# Editing a nanobody against a RelE/ParE family toxin

The target was a RelE/ParE family toxin of a type II toxin-antitoxin system from the Parcubacteria group.

Target sequence: MAAKPLLFSEQALVDLQRFVRYYEEAFFELYRDSGVWNEELIIQNYRESARALYLTILHEIEKRLAQWKVLGRKTTTQQKELCFYVGDRLVIVRYIDNRRRRVRVVASIAIDRKPIIF

Starting nanobody, numbered sequentially: QVQLQESGGGLVQAGGSLRLSCAASGTTYLAFFMGWYRQAPGKEREFVATIDIFGGANYADSVKGRFTISRDNAKNTVYLQMNSLKPEDTAVYYCAVVNGRGRRDPSSAYYWGQGTQVTVSS

Backbone model:
């Protein structure tokens, strides 16, 4: 069976952007105090790391939700919630099936902001 | 229904430039990945470029440095700037919404546009 088209609401994109921004802030906090300053290398390393992370999260969302199966628990009449781990980070995805347009829409994404443990 | 409409194709001399556009309609939601593919006469459809929602792009080796993919999320539109065009770039160019996994493979597409002809004369 063909994969179910997966689209993203504006809120879900905002949710992802907030996580990337949180990751960026944590990343620059780590380097600010380290005494190792090459801003161009720091920016490049951040972009590569952040991109790898959100692509991994997206891959796991797509792997689970681009199927025709209904997954997760019902939160409202039309909305479902699916929880899973990406690495040790809990990811909570809420989605809606739009049967008329034959698409699945990711409505929101919550990603665990784990503290850094030394 | 999500619909993709390409525009901007045409006839251009070798070394010239074209800018393709692909507008997605029928939805206010955004695809995380969109891409450009092309099909020359007698050949299979092949990957040209993809772009994610945050602007991360990937290119086929044959177009790296000459083509630039971009997107405007407010307009739900994807672009392909094609510079230094060669006769071997002649093809019908298709816009697609694609699955992130295997996005170089045309079988990953959820939706295809109707295509726009690009012809590069020598």
């Amino acid at each position: 069976m063909a994969a179910k088209p997966l689209l993203f609401s504006e809120q879900a994109l905002v949710d992802l952007q907030r996580f990337v921004r949180y990751y960026e802030e944590a990343f620059f906090e780590l380097y600010r105090d380290s005494g190792v300053w090459n801003e161009e290398l720091i920016i490049q390393n951040y972009r590569e790391s952040a991109r790898a992370l959100y692509l991994t999260i997206l891959h796991e969302i797509e792997k689970r939700l681009a199927q025709w199966k209904v997954l997760g628990r019902k939160t409202t009449t039309q909305q479902k919630e699916l929880c899973f781990y990406v690495g040790d980070r809990l990811v909570i995805v809420r989605y809606i099936d739009n049967r008329r347009r034959r698409v699945r829409v990711v409505a929101s994404i919550a990603i665990d902001r784990k503290p850094i443990i030394f | 229904q999500v619909q993709l409409q390409e525009s901007g194709g045409g006839l251009v001399q070798a070394g010239g430039s074209l800018r393709l556009s692909c507008a997605a309609s029928g939805t206010t939601y955004l695809a995380f990945f969109m891409g450009w593919y092309r099909q020359a006469p007698g050949k299979e459809r092949e990957f040209v470029a993809t772009i994610d929602i945050f602007g991360g792009a990937n290119y086929a080796d044959s177009v790296k440095g000459r083509f630039t993919i971009s997107r405007d999320n407010a307009k739900n539109t994807v672009y392909l700037q094609m510079n230094s065009l060669k006769p071997e770039d002649t093809a019908v160019y298709y816009c697609a919404v694609v699955n992130g996994r295997g996005r170089r493979d045309p079988s990953s597409a959820y939706y295809w546009g109707q295509g726009t002809q690009v012809t590069v004369s020598s």

Every structure and outcome described here was computed, not measured in an experiment.

## Trial 1: D52M

Methionine replaced the binder's Asp52, a CDR2 residue that lay against target Tyr54 and hydrogen-bonded to it. When D52M was modeled, the complex was greatly destabilized. No reliable pose emerged, but methionine probably could not reproduce the polar interactions of the carboxylate.

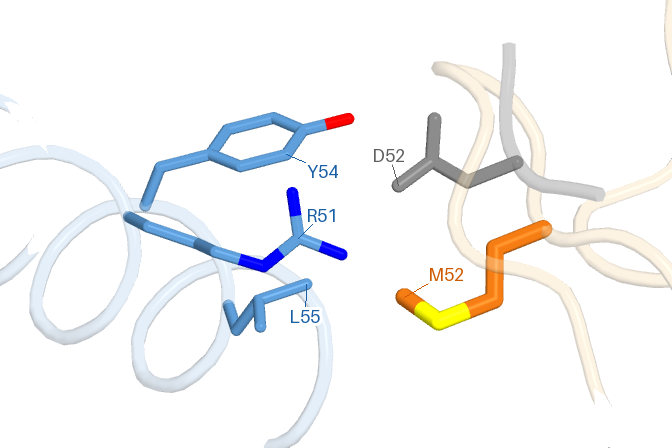
D52M is shown with the old side chain in gray, the new one in orange, and target Arg51, Tyr54 and Leu55 in blue. Throughout, dashed lines are the polar contacts of just the one model drawn; a bond that most other predictions lack is treated as absent in the text.

## Trial 2: L30G

Leu30 in the binder's CDR1, which touched target Leu13 and shared a backbone hydrogen bond with target Phe8, became glycine. According to the prediction, L30G made the binder worse at holding the target. Its placement was uncertain, though glycine may have both removed nonpolar packing and loosened the bonded backbone.

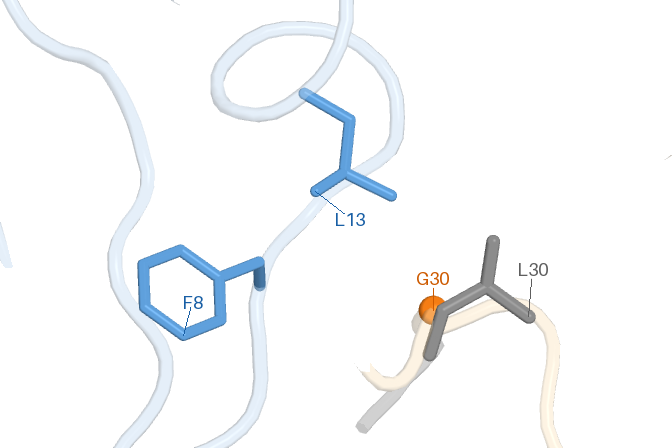
L30G is shown with target Phe8 and Leu13.

## Trial 3: F32Y+G56E

Tyrosine replaced CDR1 Phe32, which sat among target Phe8, Leu16, Tyr54 and Leu58, and glutamate replaced CDR2 Gly56, which grazed target Arg51. When F32Y+G56E was introduced into the working design, predicted binding was severely weakened. There was no dependable structure, and this trial alone could not divide the blame.

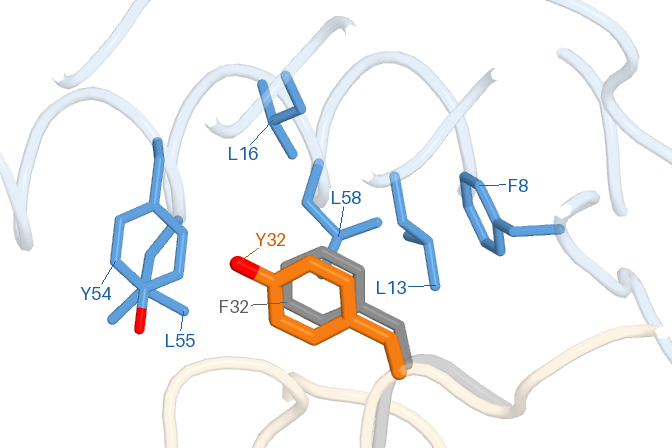
The F32Y edit is shown with target Phe8, Leu16, Tyr54 and Leu58.

## Trial 4: G100R

Gly100 in CDR3, whose backbone hydrogen-bonded to target Glu62, became arginine. Carrying G100R, the binder was predicted to bind far worse than the working design. The geometry was unresolved. Although arginine can pair with glutamate, this position may require the small size or backbone freedom of glycine.

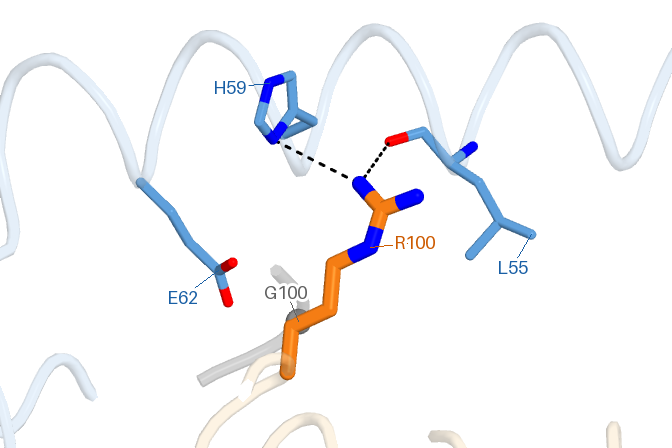
G100R is shown with target Leu55, His59 and Glu62.

## Trial 5: F32Y

This edit added only a hydroxyl to binder Phe32, the ring surrounded by target Phe8, Leu16, Tyr54 and Leu58. With F32Y made, recognition of the target was expected to deteriorate. No trustworthy pose was obtained, but burying a hydroxyl among nonpolar groups was a plausible cost. The larger loss in trial 3 suggested that G56E had done additional harm there.

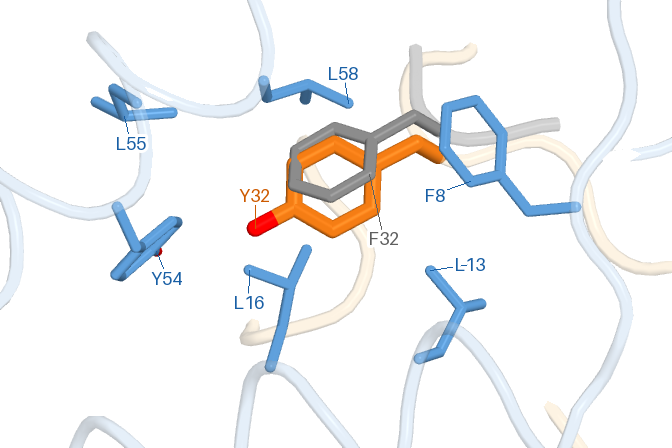
F32Y is shown among target Phe8, Leu13, Leu16, Tyr54, Leu55 and Leu58.

## Trial 6: D52N

Binder Asp52, the hydrogen-bond partner of target Tyr54, became asparagine. When D52N was modeled, the complex was strongly destabilized, and the binder could not be placed with confidence. Because asparagine is nearly the same size as aspartate but neutral, the negative charge appeared to matter.

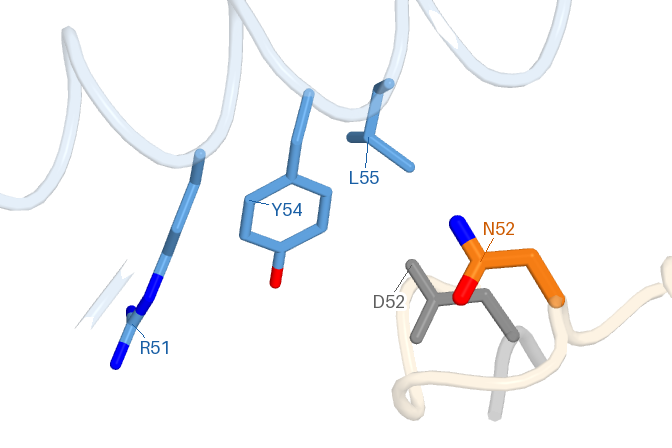
D52N is shown with target Arg51, Tyr54 and Leu55.

## Trial 7: R101S

Serine replaced the binder's Arg101, a CDR3 residue that rested on target His59. According to the prediction, R101S made the binder better at holding the target, and the edit entered the working design. Ser101 only brushed target His59 and Glu62, so the contacts did not explain the gain. A short, neutral side chain may simply have been easier to accommodate.

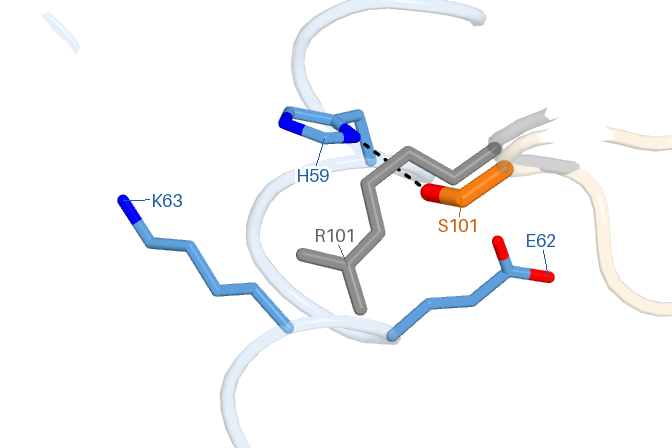
R101S is shown with target His59, Glu62 and Lys63.

## Trial 8: I53V+N58D

In CDR2, valine replaced Ile53, which touched target Leu13, and aspartate replaced Asn58, which scarcely reached target Arg51. When I53V+N58D was introduced, predicted binding improved, and both edits were kept.

Val53 still touched target Leu13, while Asp58 formed a salt bridge with target Arg51. New backbone hydrogen bonds joined binder Gly56 to target Arg51 and binder Ser101 to target Glu62. The charge pairing was a plausible contributor, but neither edit was tested alone.

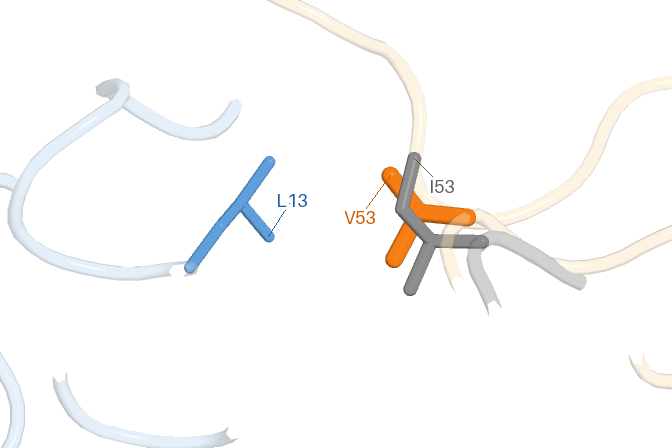
The I53V edit is shown with target Leu13.

## Trial 9: Y29F+D58E

CDR1 Tyr29, which lay across target Leu7, Phe8, Ser9 and Val105, became phenylalanine, and binder Asp58, paired with target Arg51, became glutamate. Carrying Y29F+D58E, the binder was predicted to bind far worse than the working design. No reliable pose showed why. Both edits were conservative, yet the missing hydroxyl, the longer acid or the two together were apparently costly.

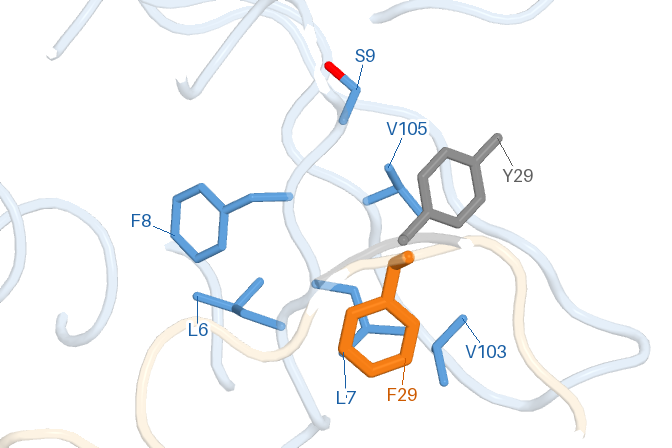
The Y29F edit, laid onto the earlier design's pose, is shown with target Leu7, Phe8, Ser9 and Val105.

## Trial 10: F54L

Leucine replaced CDR2 Phe54, which contacted target Leu16, Gln17 and Tyr54. With F54L made, recognition was expected to continue essentially unaltered, and Phe54 stayed. Leucine reached the same target residues, although binder Leu30 lost contact with target Leu13. The position seemed to need nonpolar bulk more than an aromatic ring.

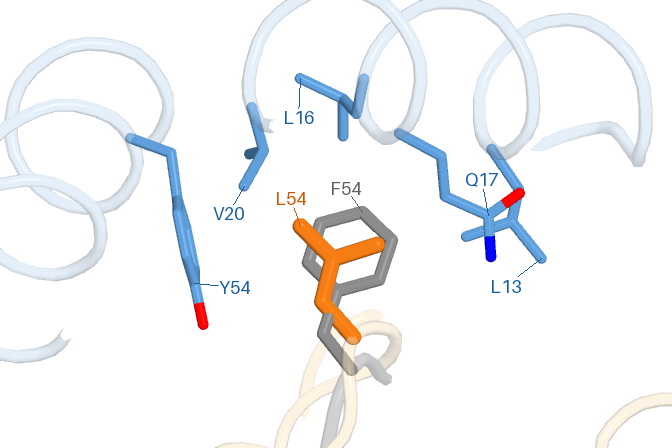
F54L is shown with target Leu13, Leu16, Gln17, Val20 and Tyr54.

## Trial 11: G26Y

CDR1 Gly26, whose backbone hydrogen-bonded to the target's Arg101, became tyrosine. When G26Y was modeled, the stability of the complex was about the same, and the edit was not adopted. Tyr26 lay against target Leu7, but the hydrogen bond disappeared, as did the contact of binder Thr27 with that leucine. Gains and losses probably canceled.

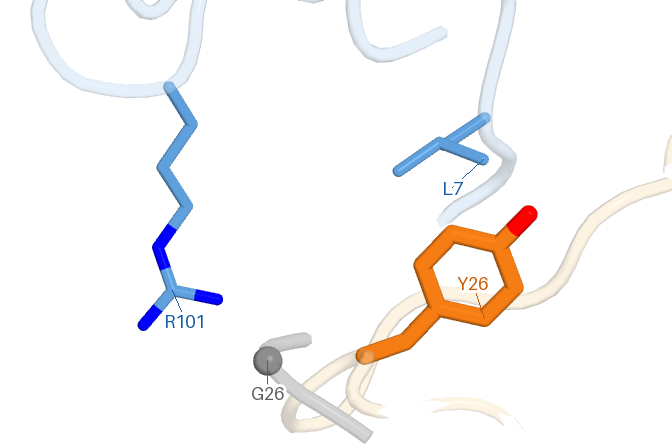
G26Y is shown with target Leu7 and Arg101.

## Trial 12: Y111W

Tryptophan replaced CDR3 Tyr111, which rested on target Pro5. According to the prediction, Y111W made the binder better at holding the target, and it was carried forward. Trp111 kept the proline contact and also reached Leu7 and Val103 on the target's strands. Its larger ring system probably covered nonpolar surface that tyrosine could not span.

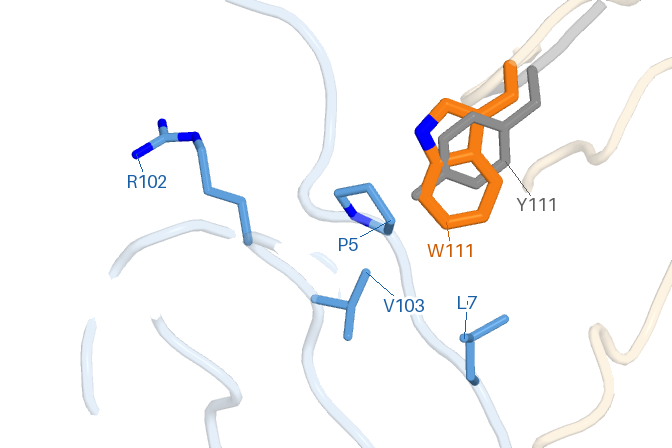
Y111W is shown with target Pro5, Leu7, Arg102 and Val103.

## Trial 13: Y29T

Binder Tyr29, spread over target Leu7, Phe8, Ser9 and Val105, became threonine. When Y29T was introduced into the working design, predicted binding was weakened. Thr29 retained only the Leu7 contact, suggesting that a short, branched side chain could not stand in for the broad ring.

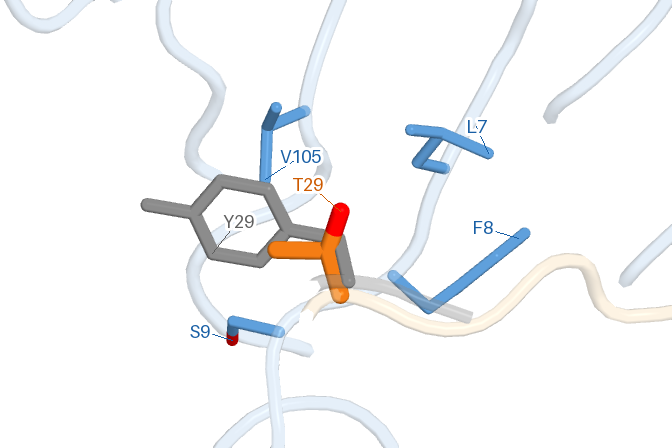
Y29T is shown with target Leu7, Phe8, Ser9 and Val105.

## Trial 14: D52L+R103I

Leucine replaced binder Asp52, which by now formed a salt bridge with target Arg51 as well as its bond to target Tyr54. Isoleucine replaced CDR3 Arg103, whose positive charge lay near that same arginine. Carrying D52L+R103I, the binder was predicted to bind far worse than the working design.

Leu52 touched only target Leu55, and Ile103 found no lasting partner. Binder Gly56 and Asp58 lost their bonds to target Arg51, and binder Ser101 lost its bond to target Glu62. Any relief of charge repulsion was apparently outweighed by damage to this polar network, although the edits were not separated.

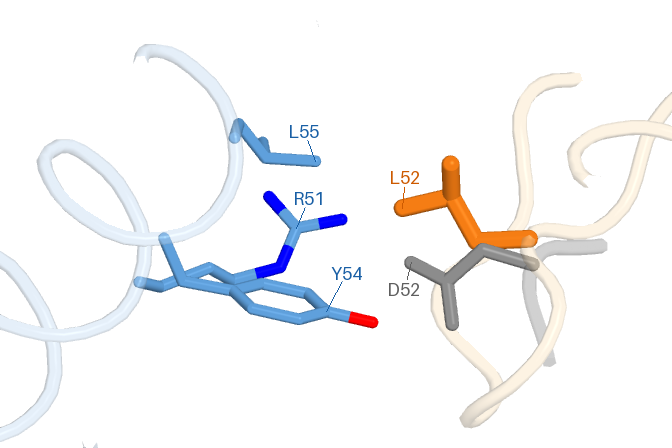
The D52L edit is shown with target Arg51, Tyr54 and Leu55.

## Trial 15: F33E

CDR1 Phe33, which leaned on Leu55 and Leu58 of a target helix, became glutamate. With F33E made, recognition was expected to deteriorate sharply. Glu33 made no persistent contact, binder Phe32 parted from target Leu16, and binder Gly56 and Asp58 lost their bonds to target Arg51. A carboxylate is a poor partner for leucines, and the mismatch seemed to unsettle the neighboring interface.

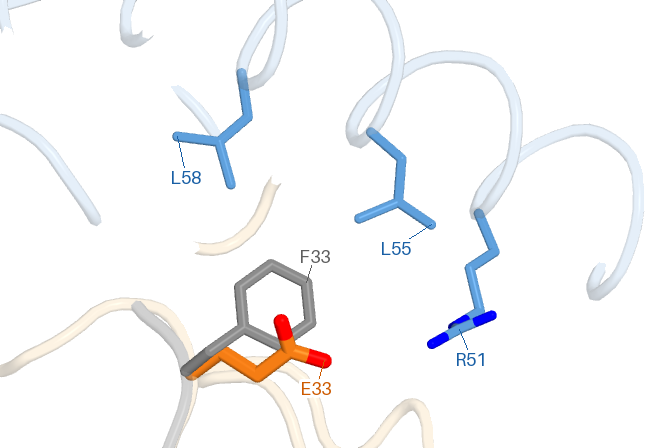
F33E is shown with target Arg51, Leu55 and Leu58.

## Trial 16: V53Q

Glutamine replaced binder Val53, which touched target Leu13. When V53Q was modeled, the complex was destabilized. Gln53 still reached that leucine, but binder Thr27 lost target Leu7, and binder Tyr29 lost target Phe8 and Ser9. The longer, polar side chain may have disturbed the seating of CDR1.

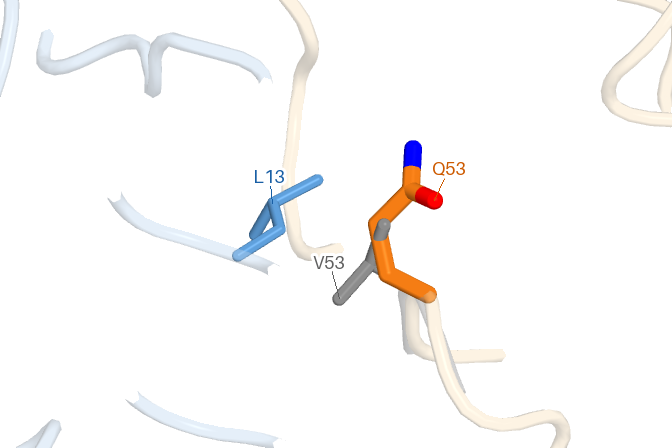
V53Q is shown with target Leu13.

## Trial 17: D52N

Asparagine again replaced binder Asp52, this time in a design where the acid engaged both Arg51 and Tyr54 of the target. According to the prediction, D52N made the binder much worse at holding the target.

Asn52 kept the hydrogen bond to target Tyr54 but lost the packing against it and the salt bridge. The bonds from binder Gly56 and Asp58 to target Arg51, and from binder Ser101 to target Glu62, also vanished. The hydrogen bond alone thus seemed insufficient, and the charge probably helped organize the wider network.

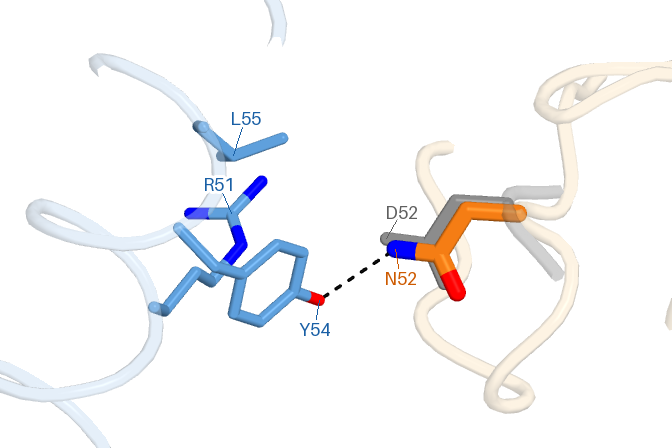
D52N is shown beside target Arg51, Tyr54 and Leu55.

## Trial 18: Y29I

Isoleucine replaced binder Tyr29, the residue covering target Leu7, Phe8, Ser9 and Val105. When Y29I was introduced, predicted binding was greatly weakened, and no dependable pose remained. Together with Y29T, this suggested that the site favored the shape of tyrosine over a branched side chain, even a nonpolar one. Why isoleucine cost more than threonine was unclear.

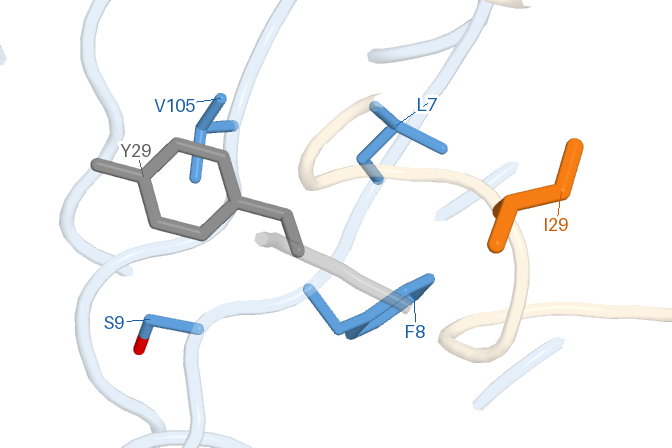
Y29I, laid onto the earlier design's pose, is shown with target Leu7, Phe8, Ser9 and Val105.

## Trial 19: G56W

Binder Gly56, whose backbone hydrogen-bonded to target Arg51, became tryptophan. Carrying G56W, the binder was predicted to bind worse than the working design. Trp56 lay against target Arg47 and Arg51, but the backbone bond was gone, as was the one from binder Ser101 to target Glu62. The added packing apparently did not repay the loss of the close fit that glycine allowed.

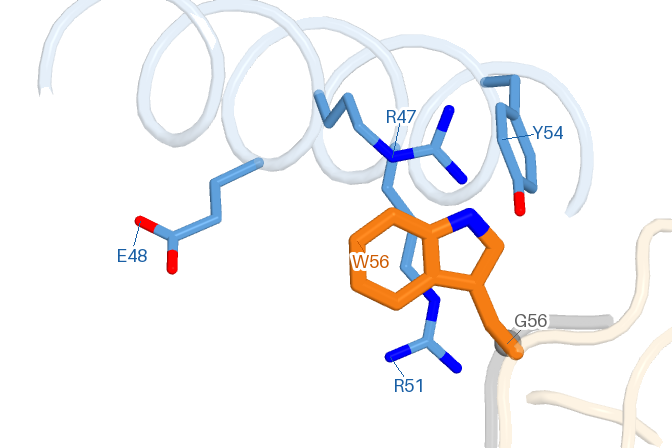
G56W is shown with target Arg47, Glu48, Arg51 and Tyr54.

## The final design: I53V+N58D+R101S+Y111W

The best design was the one reached in trial 12. It was predicted to bind far better than the starting nanobody, and its interface was modeled with confidence.

Final sequence: QVQLQESGGGLVQAGGSLRLSCAASGTTYLAFFMGWYRQAPGKEREFVATIDVFGGADYADSVKGRFTISRDNAKNTVYLQMNSLKPEDTAVYYCAVVNGSGRRDPSSAYWWGQGTQVTVSS

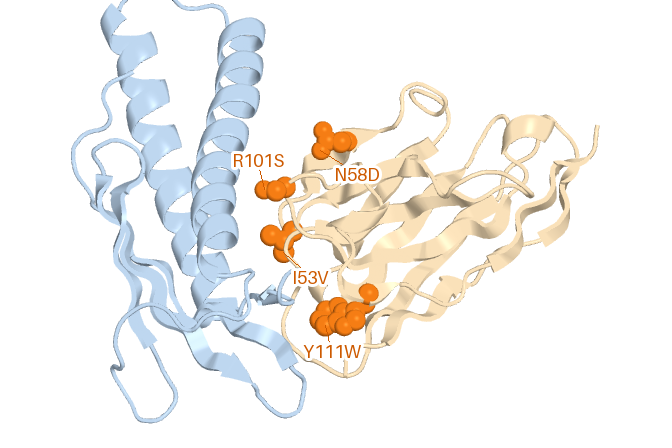
The whole final complex is shown with the target in pale blue, the binder in pale orange, and the side chains that differ from the start as orange spheres.

## What this target wants from a binder

On the target's helices, the predictions favored nonpolar side chains: binder Leu30, Phe32 and Phe33, a compact residue such as valine at 53, and either phenylalanine or leucine at 54. Along the target's strands and N-terminal segment they favored broad rings, with tyrosine at binder position 29 and tryptophan at 111, next to the untested Tyr110.

Around target Arg51, the predictions favored a polar network built on binder Asp52, supported by Asp58 and the backbone of Gly56. Near target His59 and Glu62 they favored small residues. In the final model, binder Gly100 and Ser101 both bonded to the glutamate through their backbones, and Ser101 also bonded to the histidine.

The predictions argued against removing the charge at binder position 52, adding polarity at 32, 33 or 53, stripping the side chain from 30, replacing the ring at 29 with a branched side chain, and putting large residues in place of the glycines at 56 and 100.